# Side-chain swaps in an antibody against a phage head-tail adapter protein

The starting design is an antibody Fv modelled with both its heavy chain (HC) and light chain (LC) resting against a phage head-tail adapter protein.

Target: MINAGDYNKKISIYQIEEKEDNDGFIAKKKVIVLEAFSKIKTTKGYTLIANGSDFEKAYTNFTIRYSKKVEEAYYNSDRNVYVEYKDKIYTIEYLNNIDEANIELEMQCKRVTK

Starting design: VH: QVQLQESGPGLVKPSETLSLTCTVSGFSISLDSSHWVRQAPGKGLEWLGVIDPDGDTNYNTPFTSRLTISVDTSKNQFSLKLSSVTAADTAVYYCARSNNRKLSHWGQGTLVTVSS VL: EIVLTQSPDFQSVTPKEKVTITCRASQSVGRMFHWYQQKPDQSPKLLIKHRSILSSGIPSRFSGSGSGTDFTLTINSLEAEDAATYYCQQGLGLPLTFGQGTKLEIK

Computed backbone of the complex, before any changes:
């Protein structure tokens, strides 16, 4: 059961395009995939992804309502998909379409050093 | 355009430390995970470890006591040190950039031979 | 650790024929499953990502399929330039692991 009030954290989901400028230098441009409201959960030292033996780092899970744009950006691109929450930036390490139901996307994210 | 290039000594004596540097251009290593993979001559690919954007590392189990991966964000470089090497550590060493736990960009590779 | 087992280890193939390479994972890896191509004396190159999506610049004669633990790489109408060693890789868990490789040669 989804409670709309639980989705109250504003996030920006984006990618970075690389583009050669007139001088031959590579410029980076932020391209918004989706701006959404999210639930946030932090896990300690263990992954939500099933694995049998290895220590995993802490993850921040952002859960949003299903978005085809986000799913396509994650699977179809050779570029990282980033999540920004306040002034913190994360990469999406694992995307979970819960029960393959197209209702919610759970994004297991790792913090990026700015 | 993203480029990675390995550099370091091609010959290392047994029991010494193998040390390599990966120089990266076209993206910032502070935004991505950086990996080392090796391939013994005629053999398959063996993942060694990763350094994440937040500076944390994960090493493949056989290497946990000998492997150090570090980063110098001011030079956009990351490095590998593998201590106490033997002939079994002779391999081509690759650095790679990870996108969503896949290795989307690879360096050219550098052969390191462990020999007296 | 998630073990990936490829089949066959080696295959000699006539140009224009269809080639099938399989990879079996020791547990389900979902869409965190990828294929790499390594031509002689070159570094590996990402070929197929997330089971079935062609990486940029990869010809449409390559395709990937599968689910759960069983995955297949298919080359429809083999070209001479496809002679290479192919590796599967799982990205679900650390350590990242590769299959042992499948070497394709042209007859």
């Amino acid at each position: 059961m989804i409670n709309a009030g639980d989705y109250n954290k504003k996030i920006s989901i984006y990618q970075i395009e690389e583009k050669e400028d007139n001088d031959g230098f590579i410029a980076k441009k932020k391209v918004i995939v989706l701006e959404a409201f999210s639930k946030i959960k932090t896990t300690k030292g263990y992954t939500l992804i099933a694995n049998g033996s290895d220590f995993e780092k802490a993850y921040t899970n952002f859960t949003i309502r299903y978005s085809k744009k986000v799913e396509e950006a994650y699977y179809n691109s050779d570029r990282n998909v980033y999540v920004e929450y306040k002034d913190k930036i994360y990469t999406i390490e694992y995307l979970n379409n819960i029960d393959e139901a197209n209702i919610e996307l759970e994004m297991q994210c790792k913090r990026v050093t700015k | 355009q993203v480029q990675l290039q390995e550099s370091g000594p091609g010959l290392v004596k047994p029991s010494e430390t193998l040390s390599l540097t990966c120089t990266v251009s076209g993206f910032s290593i502070s935004l991505d995970s950086s990996h080392w993979v090796r391939q013994a001559p005629g053999k398959g690919l063996e993942w060694l470890g990763v350094i994440d954007p937040d500076g944390d590392t994960n090493y493949n189990t056989p290497f946990t006591s000998r492997l150090t991966i570090s980063v110098d964000t001011s030079k956009n470089q990351f490095s590998l040190k593998l201590s106490s090497v033997t002939a079994a550590d002779t391999a081509v060493y690759y650095c790679a950039r990870s996108n969503n736990r896949k290795l989307s960009h690879w360096g050219q590779g550098t052969l390191v031979t462990v020999s007296s | 650790e998630i073990v990936l087992t490829q089949s066959p280890d080696f295959q000699s193939v006539t140009p224009k024929e269809k080639v099938t390479i399989t990879c079996r994972a020791s547990q389900s890896v979902g869409r965190m499953f990828h294929w790499y191509q390594q031509k002689p004396d070159q570094s590996p190159k990402l070929l197929i990502k997330h089971r079935s999506i062609l990486s940029s610049g990869i010809p449409s004669r390559f395709s990937g399929s599968g689910s759960g633990t069983d995955f297949t790489l298919t080359i429809n109408s083999l070209e001479a330039e496809d002679a290479a060693t192919y590796y599967c890789q799982q990205g679900l868990g650390l350590p990242l692991t590769f299959g042992q490789g499948t070497k394709l040669e042209i007859k």

Numbering is sequential along each chain, and residues without an HC or LC prefix belong to the target. The HC loops reach Asn80, Glu93, Lys110 and Val112, while the LC covers Tyr75 through Asp78, plus Tyr94. All structures and binding outcomes here come from computation, and none has been measured.

## Step 1: Glutamate in place of HC Gly26

Problem: This swap would impair recognition of the target. True?

Solution: Not true; predicted recognition stays steady. Glycine grazes Glu18 and Lys28, whereas glutamate sits near the similarly charged Glu20. New contacts from HC Leu31 to Ile16 and Glu18 may offset that repulsion. Glycine stays.

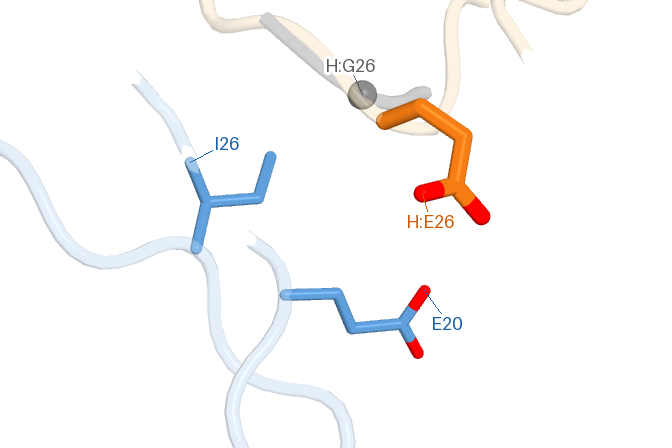
Glutamate (orange) in place of HC Gly26 (gray, overlaid on the new pose), with target Glu20 and Ile26 (blue). Here and below, any dashes link polar atoms that lie close in one sampled model; the discussion ignores those that don't recur across predictions.

## Step 2: Proline in place of HC Asn100

Problem: How would you describe this swap's impact on binding?

Solution: Strongly negative, by prediction. Asparagine lies against Tyr74 and hydrogen-bonds to its backbone. The variant cannot be placed reliably, perhaps because proline cannot donate that bond and also constrains the loop.

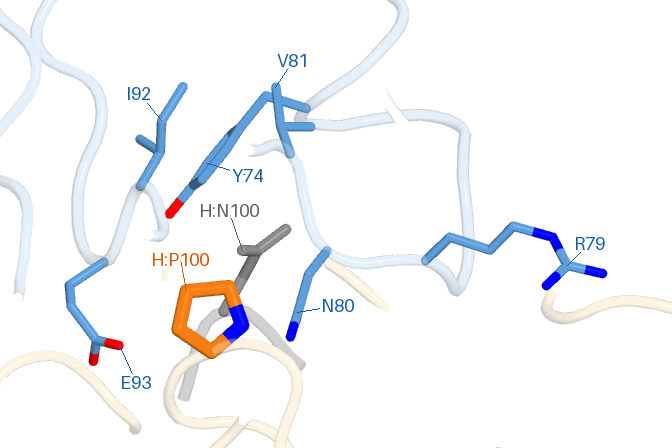
Proline in place of HC Asn100, overlaid on the earlier pose with Tyr74, Asn80 and Glu93.

## Step 3: Glutamine in place of HC Phe27

Problem: Should this variant be considered a downgrade from the parent sequence, the best design so far?

Solution: Yes, a predicted downgrade, with an uncertain pose. Phenylalanine only brushes Glu18 and Lys28, so its contacts explain little. The ring may instead support the loop's shape.

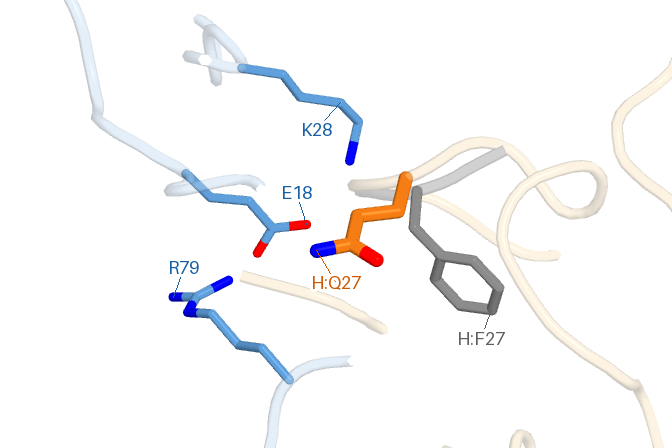
Glutamine in place of HC Phe27, overlaid on the earlier pose with Glu18, Lys28 and Arg79.

## Step 4: Isoleucine in place of HC Pro53

Problem: Suppose this swap is introduced. What happens to binding?

Solution: It is predicted to improve greatly. Both residues rest on Val112, but HC Asp54 now joins in, and HC Leu31 gains Ile16 and Glu18, while HC Asp52 leaves Lys110. Isoleucine may free the loop to settle while preserving a hydrophobic contact. The swap enters the parent sequence.

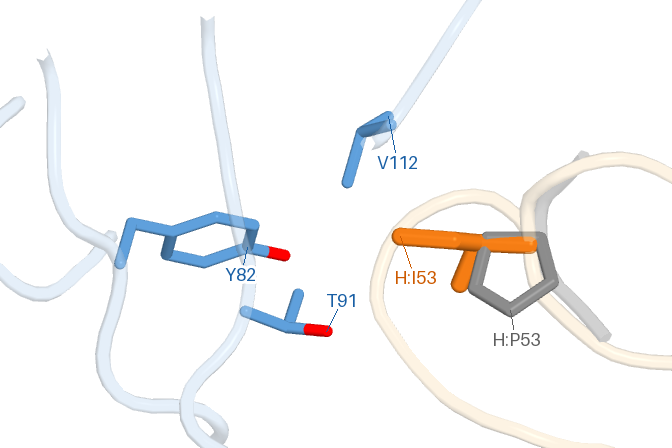
Isoleucine in place of HC Pro53, overlaid in the new pose with Tyr82, Thr91 and Val112.

## Step 5: Methionine in place of LC Lys49

Problem: This change would impair recognition. True?

Solution: True, modelled recognition suffers badly. This framework lysine forms a salt bridge with Asp78 and a hydrogen bond to the Asn76 backbone. Methionine has similar reach but can make neither, which may be why no dependable pose emerges.

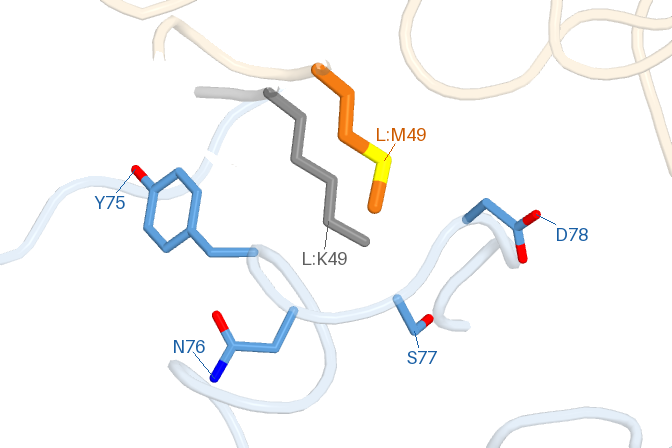
Methionine in place of LC Lys49, with Asn76, Ser77 and Asp78.

## Step 6: Glycine in place of LC Arg31

Problem: What impact does this swap have on binding?

Solution: Negative, the model suggests. Arginine leans on Tyr75, whereas glycine merely skims Tyr94. LC His50 gains contact with Tyr74, apparently too little to replace a long side chain against an aromatic ring.

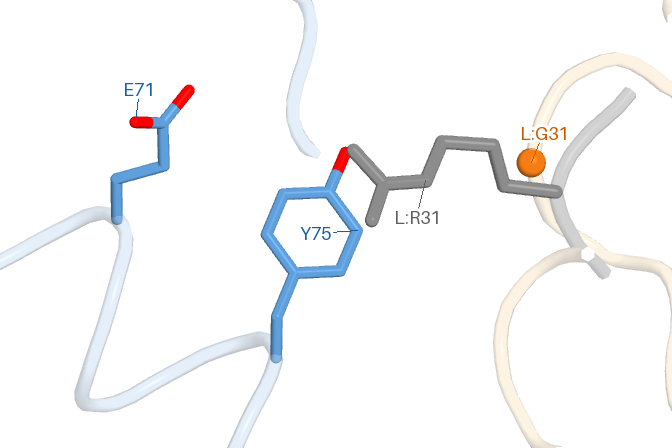
Glycine in place of LC Arg31, with Glu71 and Tyr75.

## Step 7: Tyrosine in place of HC Asp54

Problem: Is this variant a downgrade from the parent sequence?

Solution: No, essentially a lateral move in predicted binding. Aspartate touches Val112 and hydrogen-bonds to Thr113 and Lys114. Tyrosine instead bonds to Thr91, Glu93 and the Lys110 backbone, lying along Lys110 through Val112, while HC Ile53 loses Val112. Gains and losses seem to cancel, and the swap is not kept.

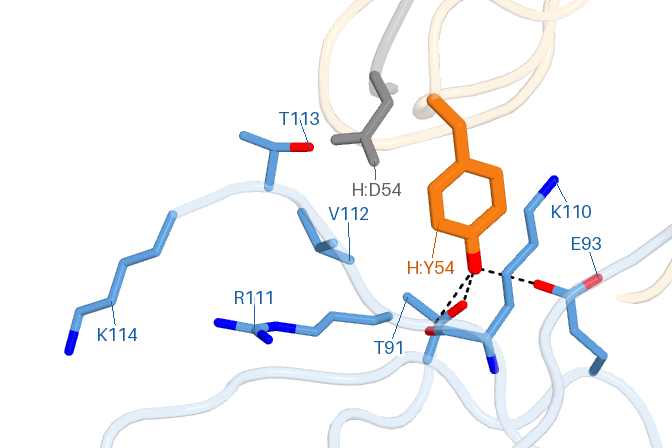
Tyrosine in place of HC Asp54, with Thr91, Glu93 and Lys110 through Lys114.

## Step 8: Glutamate in place of LC Gly93

Problem: Suppose the binder takes this swap. How does binding respond?

Solution: It is expected to weaken sharply. Neither residue touches the target consistently, so contacts do not explain this. The loop may need glycine's flexibility or tolerate a negative charge poorly.

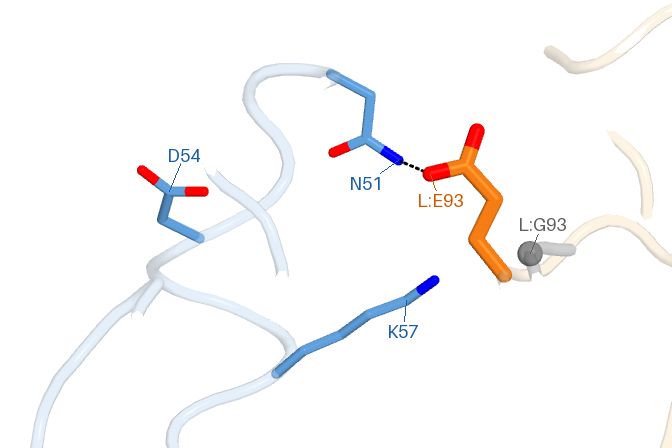
Glutamate in place of LC Gly93, with the target's Asn51, Asp54 and Lys57.

## Step 9: Leucine in place of LC His50

Problem: Recognition would suffer from this swap. True?

Solution: True, and severely in the prediction. Histidine sits against Tyr75, while the leucine variant has no trustworthy placement. A flat ring may fit that tyrosine better than a branched side chain does.

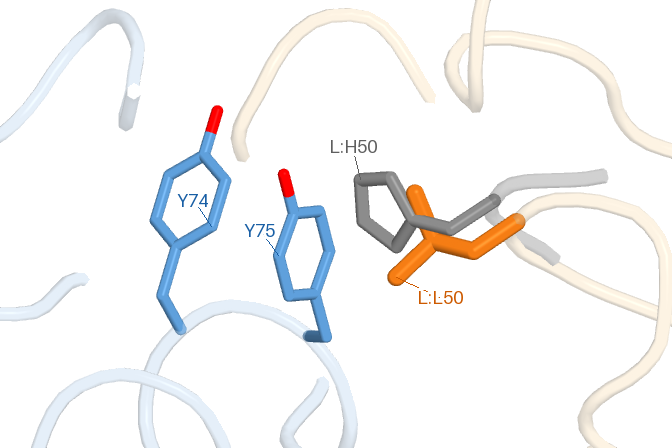
Leucine in place of LC His50, with Tyr74 and Tyr75.

## Step 10: Valine in place of LC His50

Problem: How would you describe valine's effect on binding?

Solution: Negative in the model, though less so than leucine's. Valine retains Tyr75, and HC Lys102 gains a bond to the Ser77 backbone. However, LC Ile53 loses Tyr75, LC Met32 loses Tyr94, and HC Asp32 loses its bond to Asn80. Histidine's shape may help seat the wider interface.

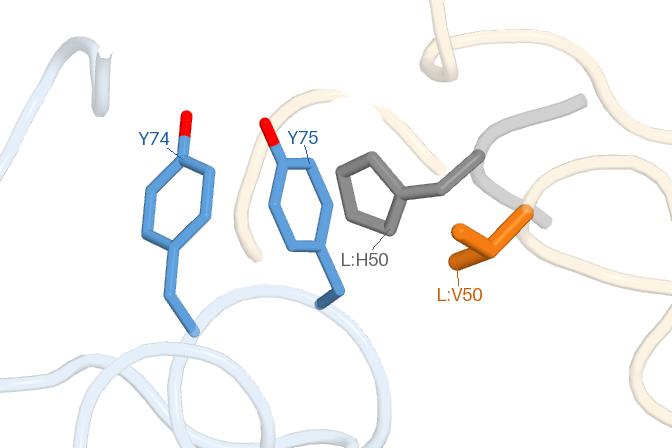
Valine in place of LC His50, with Tyr74 and Tyr75.

## Step 11: Valine in place of HC Leu31

Problem: Does this count as a downgrade from the parent sequence?

Solution: Yes, a computed downgrade. Leucine spans Ile16, Glu18 and Lys28. Of these, valine reaches only Ile16, although its backbone still bonds to Asn80 and Tyr82. Hydrogen bonds from HC Asp32 to Asn80 and from the HC Asp54 backbone to Lys114 also disappear. Valine is probably too short.

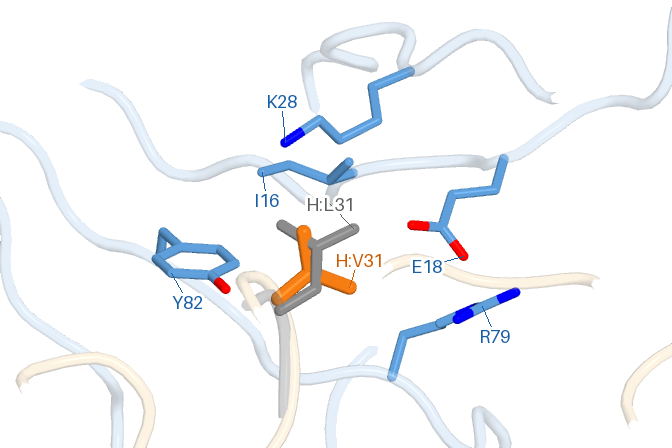
Valine in place of HC Leu31, with Ile16, Glu18, Lys28 and Tyr82.

## Step 12: Serine in place of HC Asp54

Problem: Suppose serine goes in here. What happens to binding?

Solution: It is expected to improve. Serine gives up aspartate's contacts with Val112 and Lys114, but nestles against Thr113 and still bonds to its backbone. Since uncharged tyrosine brings no gain, small size may matter more than charge removal alone. Serine joins the parent sequence.

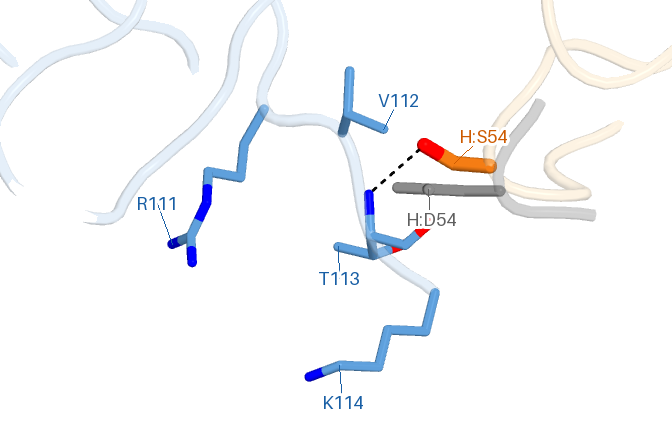
Serine in place of HC Asp54, with Val112, Thr113 and Lys114.

## Step 13: Isoleucine in place of LC Lys49

Problem: This swap would impair recognition. True?

Solution: True, predicted recognition is impaired. Isoleucine touches Ser77 and Asp78 but forfeits the salt bridge and the Asn76 bond. HC contacts also shift, with both gains and losses. Together with methionine, this suggests that hydrophobic bulk cannot replace lysine's charged tip.

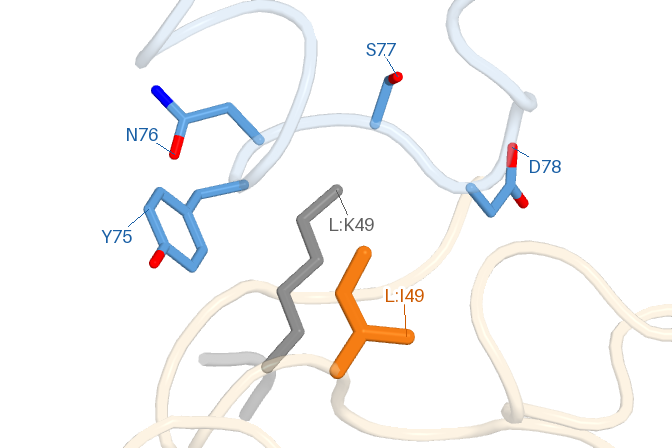
Isoleucine in place of LC Lys49, with Asn76, Ser77 and Asp78.

## Step 14: Isoleucine in place of LC Arg51

Problem: How would you rate this swap's impact on binding?

Solution: Negligible, by prediction. Neither side chain makes lasting contact with the target, which may be why losing the charge matters little. Arginine stays.

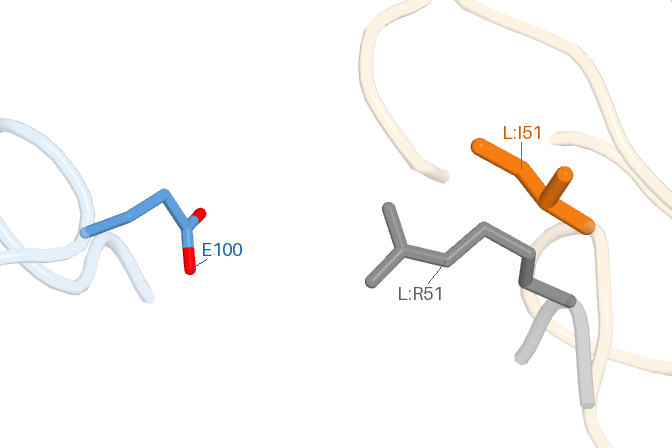
Isoleucine in place of LC Arg51, with the target's Glu100.

## Step 15: Glycine in place of HC Ser98

Problem: Should we call this a downgrade from the parent sequence?

Solution: No, a predicted upgrade. Serine has no stable target contact and glycine only grazes Asp78, so the benefit probably comes from the loops resettling. HC Phe27 gains Glu18, HC Val50 gains Phe55, and HC Asp32 forms a salt bridge with Arg79. Meanwhile HC Ser30 releases Lys28, and HC Arg97 and HC Asn99 release Asp78. Glycine is kept.

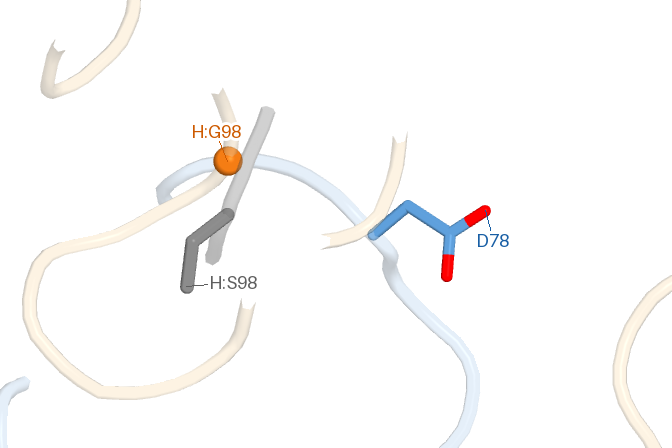
Glycine in place of HC Ser98, with Asp78.

## The resulting design

The best design carries isoleucine in place of HC Pro53, serine in place of HC Asp54 and glycine in place of HC Ser98. It is predicted to bind far better than the start, with a confidently modelled interface.

Final design: VH: QVQLQESGPGLVKPSETLSLTCTVSGFSISLDSSHWVRQAPGKGLEWLGVIDISGDTNYNTPFTSRLTISVDTSKNQFSLKLSSVTAADTAVYYCARGNNRKLSHWGQGTLVTVSS VL: EIVLTQSPDFQSVTPKEKVTITCRASQSVGRMFHWYQQKPDQSPKLLIKHRSILSSGIPSRFSGSGSGTDFTLTINSLEAEDAATYYCQQGLGLPLTFGQGTKLEIK

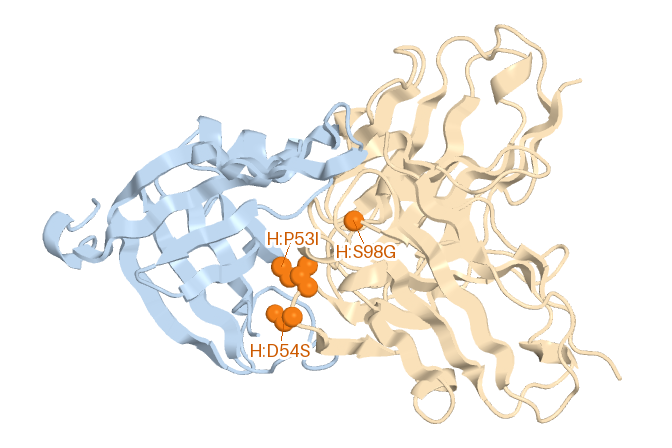
The final complex, with the target pale blue, the binder pale orange and the changed side chains as orange spheres.

## What this target wants

On the HC, the predictions favor leucine's reach at 31 toward Ile16, Glu18 and Lys28, hydrophobic isoleucine at 53 against Val112, small polar serine at 54 beside Thr113, and glycine at 98. They also favor keeping aromatic HC Phe27 and polar HC Asn100, which meets Phe55 and Glu93 in the final model.

On the LC, they favor a positive charge at 49 for Asp78, with histidine's ring at 50 and arginine's long side chain at 31 against Tyr75.

They argue against aliphatic replacements at LC 49 and LC 50, shortening position 31 on either chain, proline at HC 100 and glutamate at LC 93.